# Mutating a minibinder against a Rap1a immunity protein domain

The target is a Rap1a immunity protein domain-containing protein from Gammaproteobacteria.

Target sequence: MSILSRVIGTRKIFIVSLLWTLSASLPAQDVQGNYNVMGLGNNSCSAYVHEHAAHAAYYLSWLAGYMTAYNYTQEDTYSIFSETKNVMQIETWLLDYCKFNGEETFEQATKSLIRNMKYFRIRSKE

Starting binder sequence: MKPGSKFFLFMLISRAHRKDGDAEDVIDKLLEAYERGDEARIMEILRDFFGDDAEDVYEEAARFA

A model of the two together, with the target as the first chain:
Amino acid sequence: MSILSRVIGTRKIFIVSLLWTLSASLPAQDVQGNYNVMGLGNNSCSAYVHEHAAHAAYYLSWLAGYMTAYNYTQEDTYSIFSETKNVMQIETWLLDYCKFNGEETFEQATKSLIRNMKYFRIRSKE
Amino acid sequence: MKPGSKFFLFMLISRAHRKDGDAEDVIDKLLEAYERGDEARIMEILRDFFGDDAEDVYEEAARFA
Repeated sequence: MSILSRVIGTRKIFIVSLLWTLSASLPAQDVQGNYNVMGLGNNSCSAYVHEHAAHAAYYLSWLAGYMTAYNYTQEDTYSIFSETKNVMQIETWLLDYCKFNGEETFEQATKSLIRNMKYFRIRSKE
Repeated sequence: MKPGSKFFLFMLISRAHRKDGDAEDVIDKLLEAYERGDEARIMEILRDFFGDDAEDVYEEAARFA
């Protein structure tokens, strides 16, 4: 048995170990790319538009929870939402989006909001 | 730029994505011009991308901000 054979075997083990670490970085969705949406986020955009006047605080609470999870899971992100005074502007935008996308879910509208807002995220606390 | 100018640029980016789902180039140009406070450059970018709609897009974003 030669020393070279042991070195070659070690490289194969290293390559396999590297592949395992790469696999661990894959998205957490199911194997078909599906995930469940819980709570008001699963309501339609149509429902949001019709319910907004009576239930705005519930949708805002759901939105805040979703954004908190976004901040926790995304690299280089302390906060996706930079200013609390912008809540009315965000609601106005979501209502307009949902009027034209009534069949989408509120979670899909929130994803669209984040897609456009991520350029302004606060990257670190300080 | 004014307080709330983040939402001015947010509205421009939102309209760019509505027009073209692959609008990364125009968004990068808008971000660069915004960071410099170059409003003339922003209007140039909007006219190039939105054509005749550029002034309506600008006015909508300004009202929102």

Every structure and effect on binding described here is a computed prediction, and none has been measured.

## The binder's aromatic side chains

Binder Phe10 lies against target Trp93, Leu113, Asn116, Met117 and Phe120, Leu31 touches target Tyr119, and Ala65 grazes target Gln89. If we swap in Phe10Tyr + Leu31Phe + Ala65Glu, is the binder predicted to hold on any differently?

Result: Yes, it is predicted to lose much of its hold, and the starting binder remains the working design. No reliable bound structure emerges. A hydroxyl may suit Phe10's greasy surroundings poorly, but this mutant cannot separate the mutations.

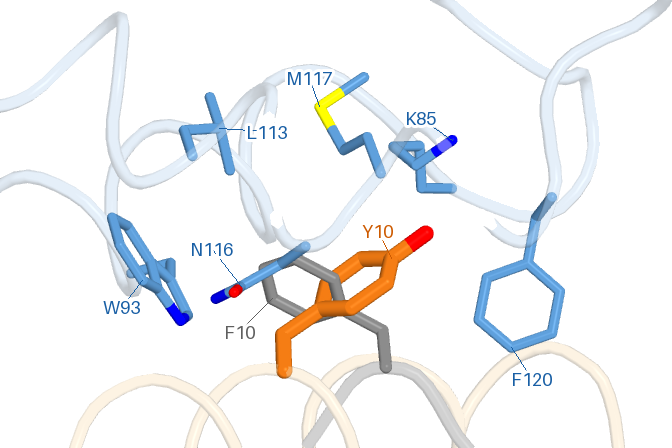
Phe10Tyr near target Trp93, Leu113 and Met117, with the old side chain gray, the new one orange and target residues blue. Only one of the repeated predictions is pictured each time, with dashes for its possible hydrogen bonds; the text follows the consensus of the predictions, so the two can differ.

Phe7, in the binder's helix 1, touches only target Gln89. Should Phe7Trp be considered a predicted gain-of-binding mutant?

Result: Yes, the predicted gain is large, and this becomes the working design. Trp7 keeps Gln89, reaches target Phe81, Asn86, Ile90 and Met117, and hydrogen-bonds to Asn86. The larger indole probably covers surface that phenylalanine leaves open, while its NH offers a hydrogen-bond donor.

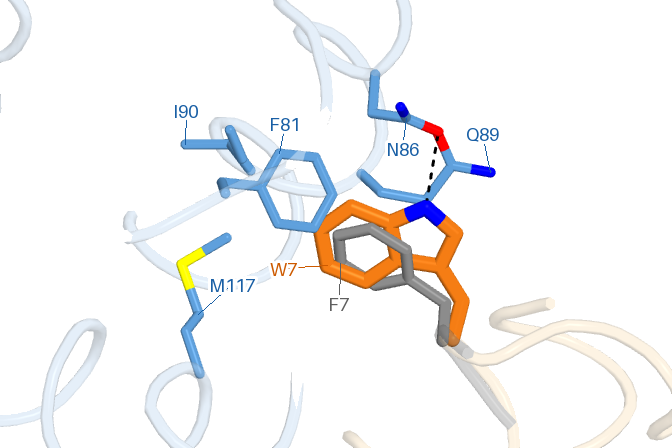
Phe7Trp among target Phe81, Asn86, Gln89, Ile90 and Met117.

Binder Lys6 rests on target Phe120, Arg18 forms a salt bridge with target Asp96, and Phe64, in helix 4, covers target Gln89, Thr92 and Trp93. What would you expect Lys6Pro + Arg18Gln + Phe64Arg to do to binding strength?

Result: Probably weaken it greatly, so the mutant is dropped. Its placement on the target is uncertain. Proline could disturb helix 1, glutamine cannot form the salt bridge, and arginine replaces a nonpolar ring with a charge. Any of these might be responsible.

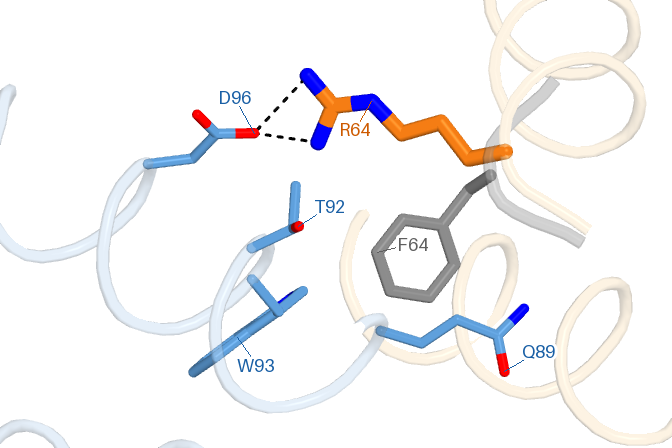
Phe64Arg beside target Gln89, Thr92, Trp93 and Asp96.

## Positions facing target Arg115 and their neighbours

In helix 1, binder Leu9 touches target Phe120, while His17 leans on target Arg115 and hydrogen-bonds to Asn116. Which predicted bin fits Leu9Val + His17Gln: stronger binder, weaker binder or no change?

Result: Weaker binder, by a wide predicted margin, and it is set aside. There is no trustworthy complex to inspect. Valine's branching is unfavorable in helices, and flexible glutamine may not reproduce histidine's contacts.

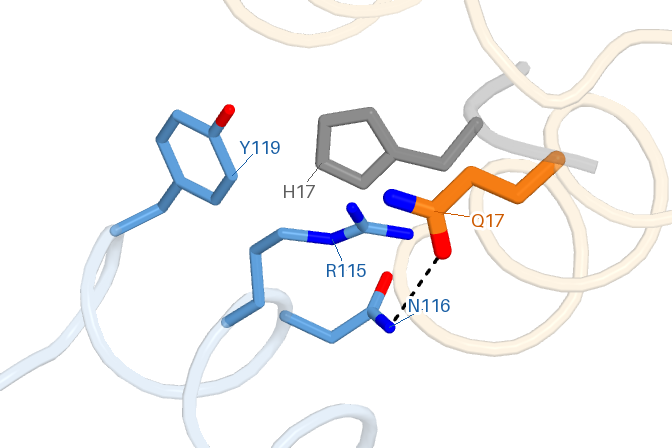
His17Gln near target Arg115, Asn116 and Tyr119.

Binder Gly21, in a loop, hydrogen-bonds through its backbone to target Arg115, and Phe64 covers target Gln89, Thr92 and Trp93. Can Gly21Pro + Phe64Leu be expected to benefit engagement of the target?

Result: No, it is predicted to be detrimental and is not kept. Pro21 preserves the backbone bond, but Leu64 only brushes Gln89. Binder Met11 gains contact with target Trp93, while Trp7 loses target Asn86. The missing ring at position 64 is a plausible cause, although proline may contribute.

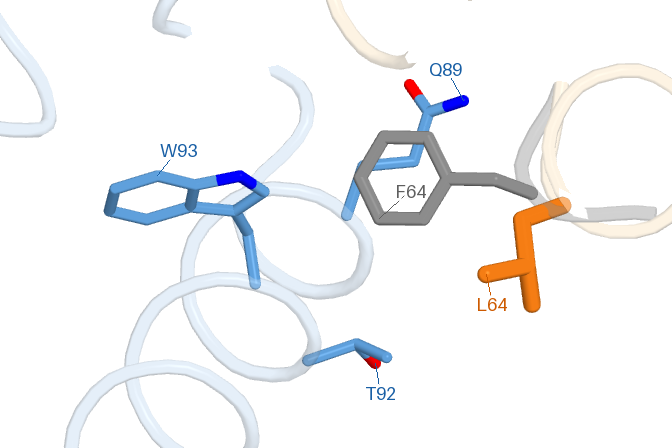
Phe64Leu beside target Gln89, Thr92 and Trp93.

Binder Trp7 spans target Phe81, Asn86, Gln89, Ile90 and Met117. Ser14 hydrogen-bonds to target Trp93, and His17 meets target Arg115 and Asn116. Is Trp7His + Ser14Trp + His17Gln predicted to bind worse than the working design?

Result: Yes, it is predicted to bind far worse and is discarded. No dependable binding position is found. Histidine offers less surface than tryptophan at position 7, and a bulky ring at position 14 may crowd Trp93.

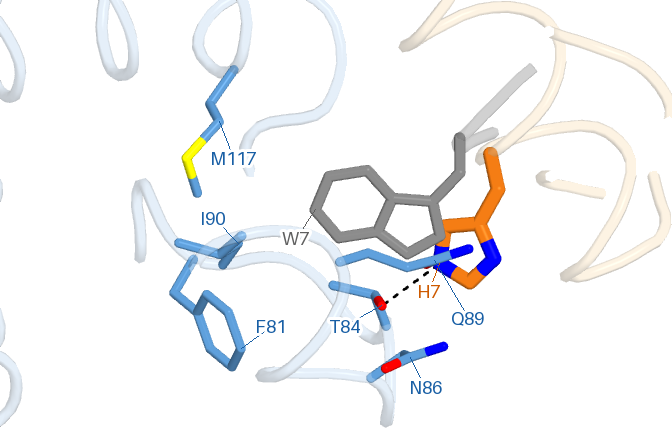
Trp7His near target Phe81, Asn86, Gln89, Ile90 and Met117.

Binder Ser14 touches and hydrogen-bonds to target Trp93, and one helical turn along, His17 contacts target Arg115 and Asn116. With Ser14Thr + His17Arg swapped in, does the predicted hold change?

Result: Yes, the modelled hold is much looser, so the working design stands. Thr14 bonds to both Trp93 and Asn116, and Arg17 keeps histidine's contacts but brings a positive charge close to Arg115. Binder Trp7 and Arg18 gain contacts, yet Phe10 loses target Trp93 and Leu113, and Ile13 loses target Phe120. Threonine's extra methyl may shift the helix, at a cost that an added hydrogen bond does not repay.

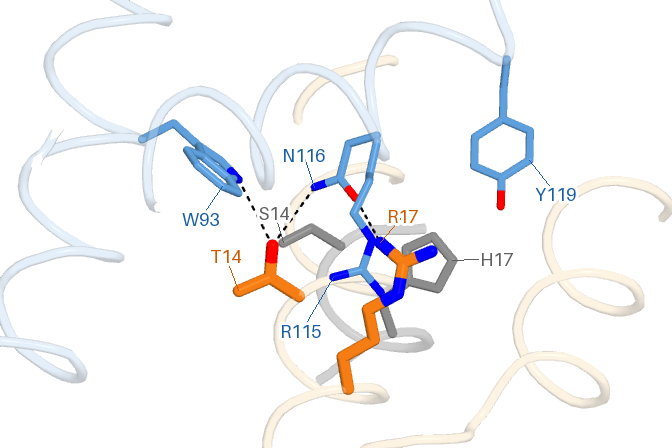
Ser14Thr + His17Arg with target Trp93, Arg115, Asn116 and Tyr119.

## Helix 2 and the loops

Tyr34, in the binder's helix 2, makes no consistent contact with the target. Should Tyr34Trp count as a predicted gain of binding?

Result: No, it is predicted to be about neutral and is not adopted. Trp34 makes no lasting contact either, which probably explains why the larger ring matters so little here.

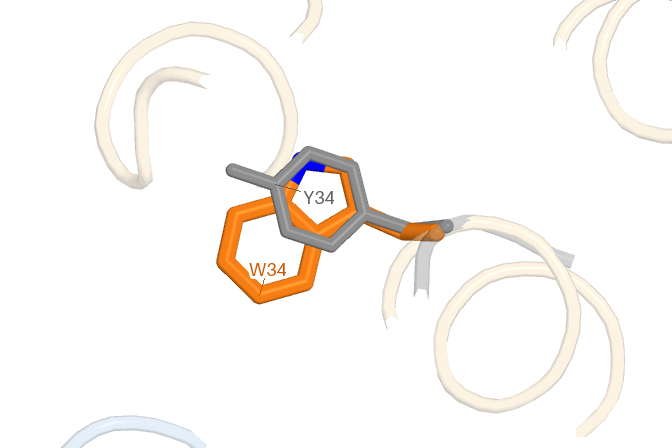
Tyr34Trp, with no target residue close enough to draw.

Binder Leu9 touches target Phe120, His17 contacts target Arg115 and Asn116, and Tyr34 stays clear of the target. What effect on binding strength would you expect from Leu9Ala + His17Arg + Tyr34Trp?

Result: Probably a strengthening, and all these mutations enter the working design. Ala9 still touches Phe120, now joined by binder Trp34 and Leu31. Arg17 keeps histidine's contacts and adds a hydrogen bond to target Tyr119, despite the like charge of Arg115 nearby. Since Tyr34Trp alone is neutral, one reading is that shrinking residue 9 lets helix 2 close around Phe120, but Arg17 could also account for the gain.

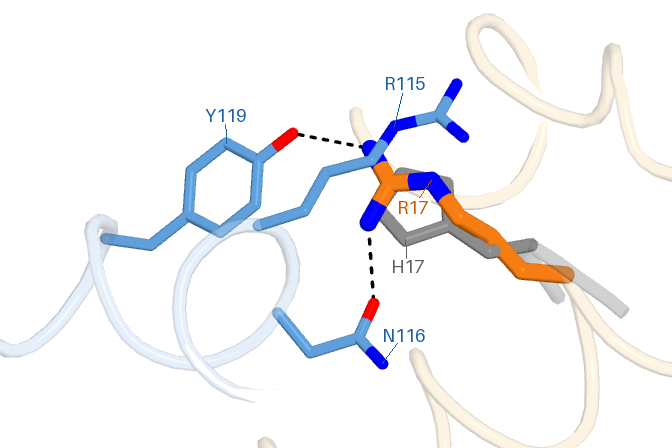
His17Arg beside target Arg115, Asn116 and Tyr119.

In the binder's loops, Pro3 has no regular target contact, and Gly21 now only skims target Arg115. Is Pro3Thr + Gly21Glu best sorted as a predicted stronger binder, weaker binder or no change?

Result: Stronger binder in the prediction, and it becomes the working design. Thr3 remains uninvolved, while Glu21 restores the backbone hydrogen bond to Arg115. Glutamate may steady the loop or suit the positive charge nearby, though no salt bridge appears and Pro3Thr could play a part.

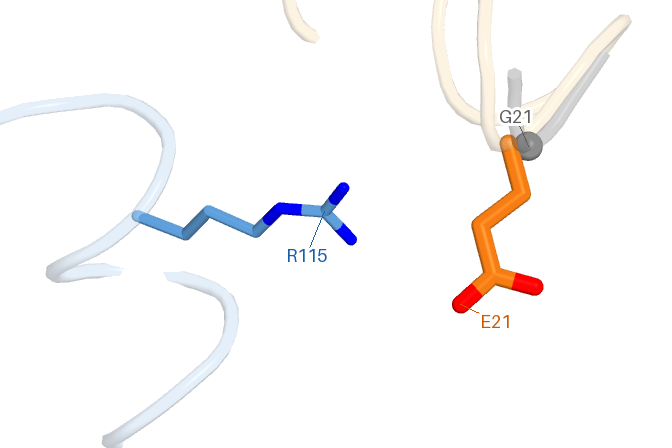
Gly21Glu next to target Arg115.

## The central face of helix 1

Binder Phe10 sits among target Trp93, Leu113, Asn116, Met117 and Phe120. Can Phe10Tyr on its own be expected to help engage the target?

Result: No, it is predicted to be highly detrimental and is rejected. The mutant has no convincing bound arrangement. The only addition is a hydroxyl, suggesting that this mostly nonpolar pocket lacks the room or a good partner for it.

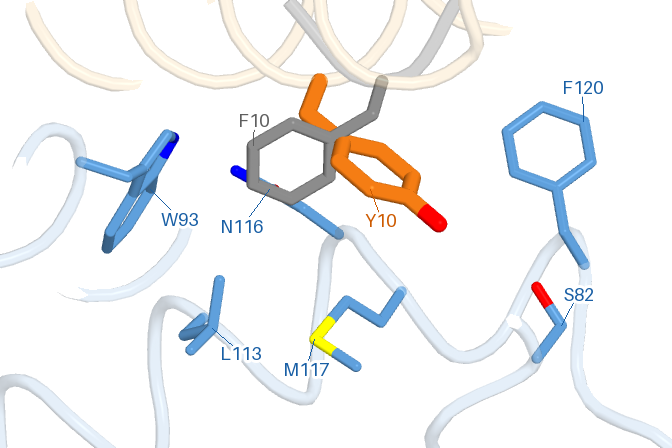
Phe10Tyr among target Trp93, Leu113, Asn116, Met117 and Phe120.

Binder Arg17 lies along the similarly charged target Arg115 and hydrogen-bonds to that residue's backbone, as well as to target Asn116 and Tyr119. Does Arg17Asp make a worse binder in the prediction?

Result: Yes, predicted binding is much worse, and Arg17 stays. Asp17 forms a salt bridge with Arg115 and keeps the bond to Asn116, but no longer lies along Arg115 or bonds to its backbone or to Tyr119. Reach and hydrogen-bond donors seem to matter more here than complementary charge.

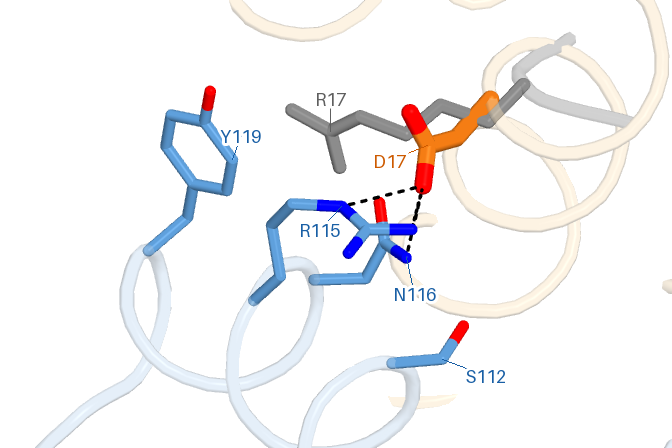
Arg17Asp near target Arg115, Asn116 and Tyr119.

Binder Ser5 is in a loop with no stable target contact, Phe10 fills the pocket by target Trp93 and Leu113, and Leu31 touches target Tyr119 and Phe120. If we introduce Ser5His + Phe10Tyr + Leu31Met, is the hold expected to differ?

Result: Yes, it is expected to fall sharply, and nothing is carried forward. The binder cannot be placed reliably. Phe10Tyr alone gives a large loss too, so this says little about the other mutations.

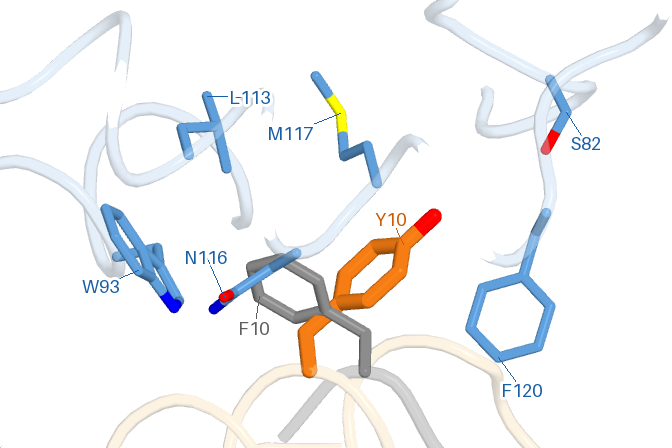
Phe10Tyr surrounded by target Trp93, Leu113, Met117 and Phe120.

Binder Lys6 rests on target Phe120, Phe10 occupies the adjoining pocket, and Ser14 bonds to target Trp93. Does Lys6Leu + Phe10Ala + Ser14Phe qualify as a predicted gain of binding?

Result: No, the predicted loss is large, and the working design is retained. Leu6 adds target Met117, and Phe14 reaches target Trp93, Tyr97 and Asn116, but Ala10 scarcely meets the pocket walls. Binder Trp7 gains target Trp93 and Leu113, while Arg15 loses its salt bridge to target Asp96 and Arg17 nears the positive target Lys118. Bulk added nearby apparently fails to replace the ring at position 10.

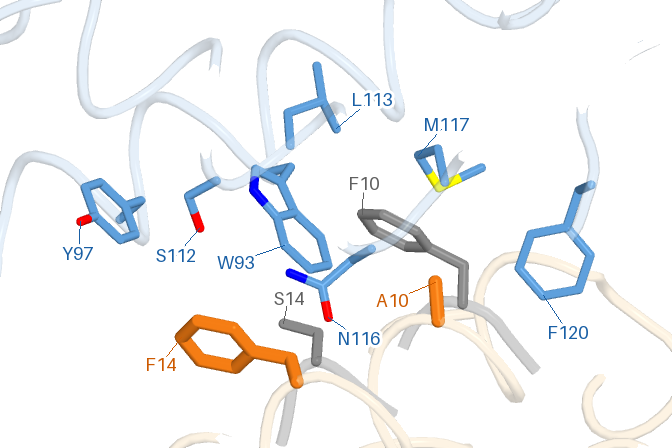
Phe10Ala + Ser14Phe with target Trp93, Tyr97, Leu113, Asn116 and Phe120.

## The surfaces around target Gln89 and Phe120

Binder Trp7 bonds to target Asn86 and touches Gln89, Ile90 and Met117. Glu21 bonds through its backbone to target Arg115, and Phe64 covers target Gln89, Thr92 and Trp93. What should we expect Trp7Tyr + Glu21Gly + Phe64Met to do to binding?

Result: Probably weaken it severely, so it is not taken up. Tyr7 meets only Gln89, bonding to its backbone, and Gly21 hardly reaches Arg115. Met64 touches Thr92 and makes a backbone bond with Gln89, but leaves Trp93. The salt bridge from binder Arg15 to target Asp96 also goes. The loss probably reflects weaker contact at several sites together.

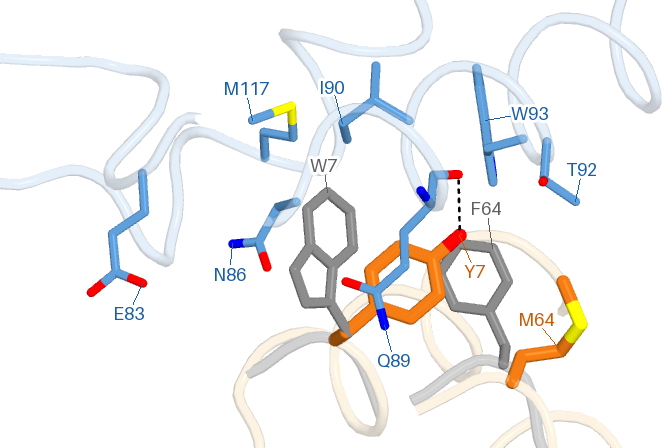
Trp7Tyr + Phe64Met near target Asn86, Gln89, Thr92 and Trp93.

Binder Ala9 touches target Phe120, Phe10 sits in the pocket by target Trp93 and Leu113, and Ile13 contacts target Asn116, Tyr119 and Phe120. Where does Ala9Leu + Phe10Tyr + Ile13Val fall in the prediction: stronger, weaker or unchanged?

Result: A much weaker predicted binder, which is left behind. Leu9 still meets Phe120. Tyr10 makes a backbone hydrogen bond with Trp93 but loses its packing against Trp93 and Leu113, and Val13 only grazes Asn116. Binder Trp7 shifts and loses its bond to target Asn86, and Ser14 loses its bond to Trp93. This fits a pocket that accommodates tyrosine poorly, with the shorter valine perhaps adding to the loss.

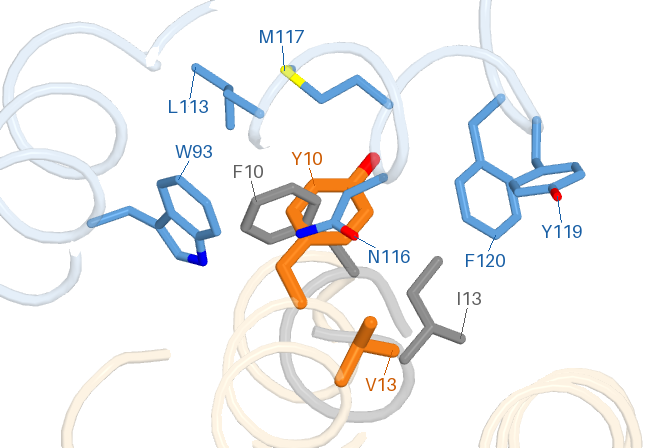
Phe10Tyr + Ile13Val with target Trp93, Leu113, Asn116, Tyr119 and Phe120.

Binder Ala9 touches target Phe120, Arg15 pairs with target Asp96, and Glu24, in helix 2, hydrogen-bonds to target Tyr119. Is Ala9Glu + Arg15Pro + Glu24Gln expected to benefit target engagement?

Result: No, it is expected to be very detrimental, and the working design is unchanged. No credible complex is obtained. Proline removes the salt bridge and may break helix 1, while Glu9 would put a charge against the Phe120 ring. Their individual effects are unknown.

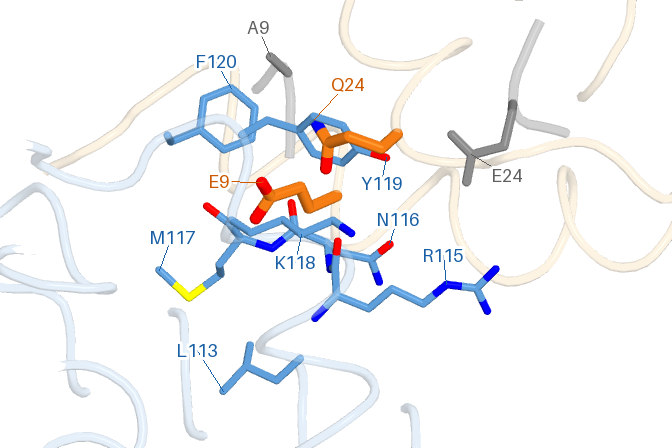
Ala9Glu + Glu24Gln, laid onto the working design's pose, near target Arg115, Lys118, Tyr119 and Phe120.

## What this target wants from a binder

The best design carries Pro3Thr + Phe7Trp + Leu9Ala + His17Arg + Gly21Glu + Tyr34Trp. It is predicted to bind far better than the starting binder, with a confidently modelled interface.

Final binder sequence: MKTGSKWFAFMLISRARRKDEDAEDVIDKLLEAWERGDEARIMEILRDFFGDDAEDVYEEAARFA

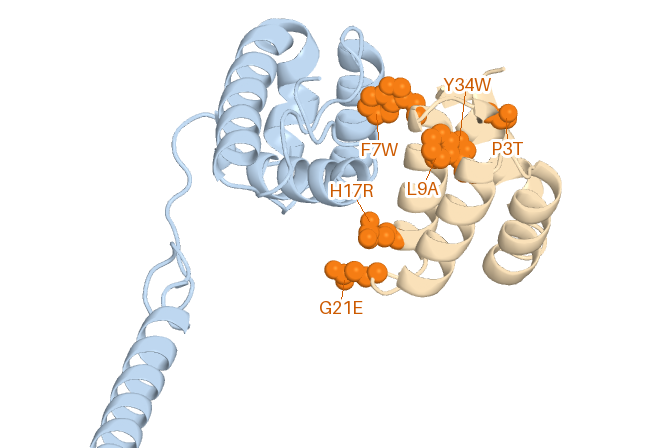
The whole final complex, with the target pale blue, the binder pale orange and side chains that differ from the start as orange spheres.

The predictions favor a helix 1 anchored by aromatic rings. Trp7 covers the target's Asn86, Gln89, Ile90 and Met117 and supplies a hydrogen bond, while Phe10 fills the pocket between target Trp93, Leu113, Met117 and Phe120. Position 17 does best with long, hydrogen-bond-donating arginine reaching target Arg115, Asn116 and Tyr119. Each of these choices is supported by a single-mutation comparison.

Less certainly, the predictions favor small side chains at binder positions 9 and 14, with Ile13, Leu31 and Trp34 gathered around target Tyr119 and Phe120. The best design also has Phe64 against target Trp93, Arg15 and Arg18 paired with target Asp96, a backbone bond from Glu21 to target Arg115, and a bond from Glu24 to target Tyr119.

They argue against tyrosine at binder position 10 and aspartate at 17, despite the salt bridge it offers. Mutants that put proline in helix 1, enlarge Ser14, or shrink or replace the rings at 7, 10 and 64 also fare poorly, although each of these carries other mutations too.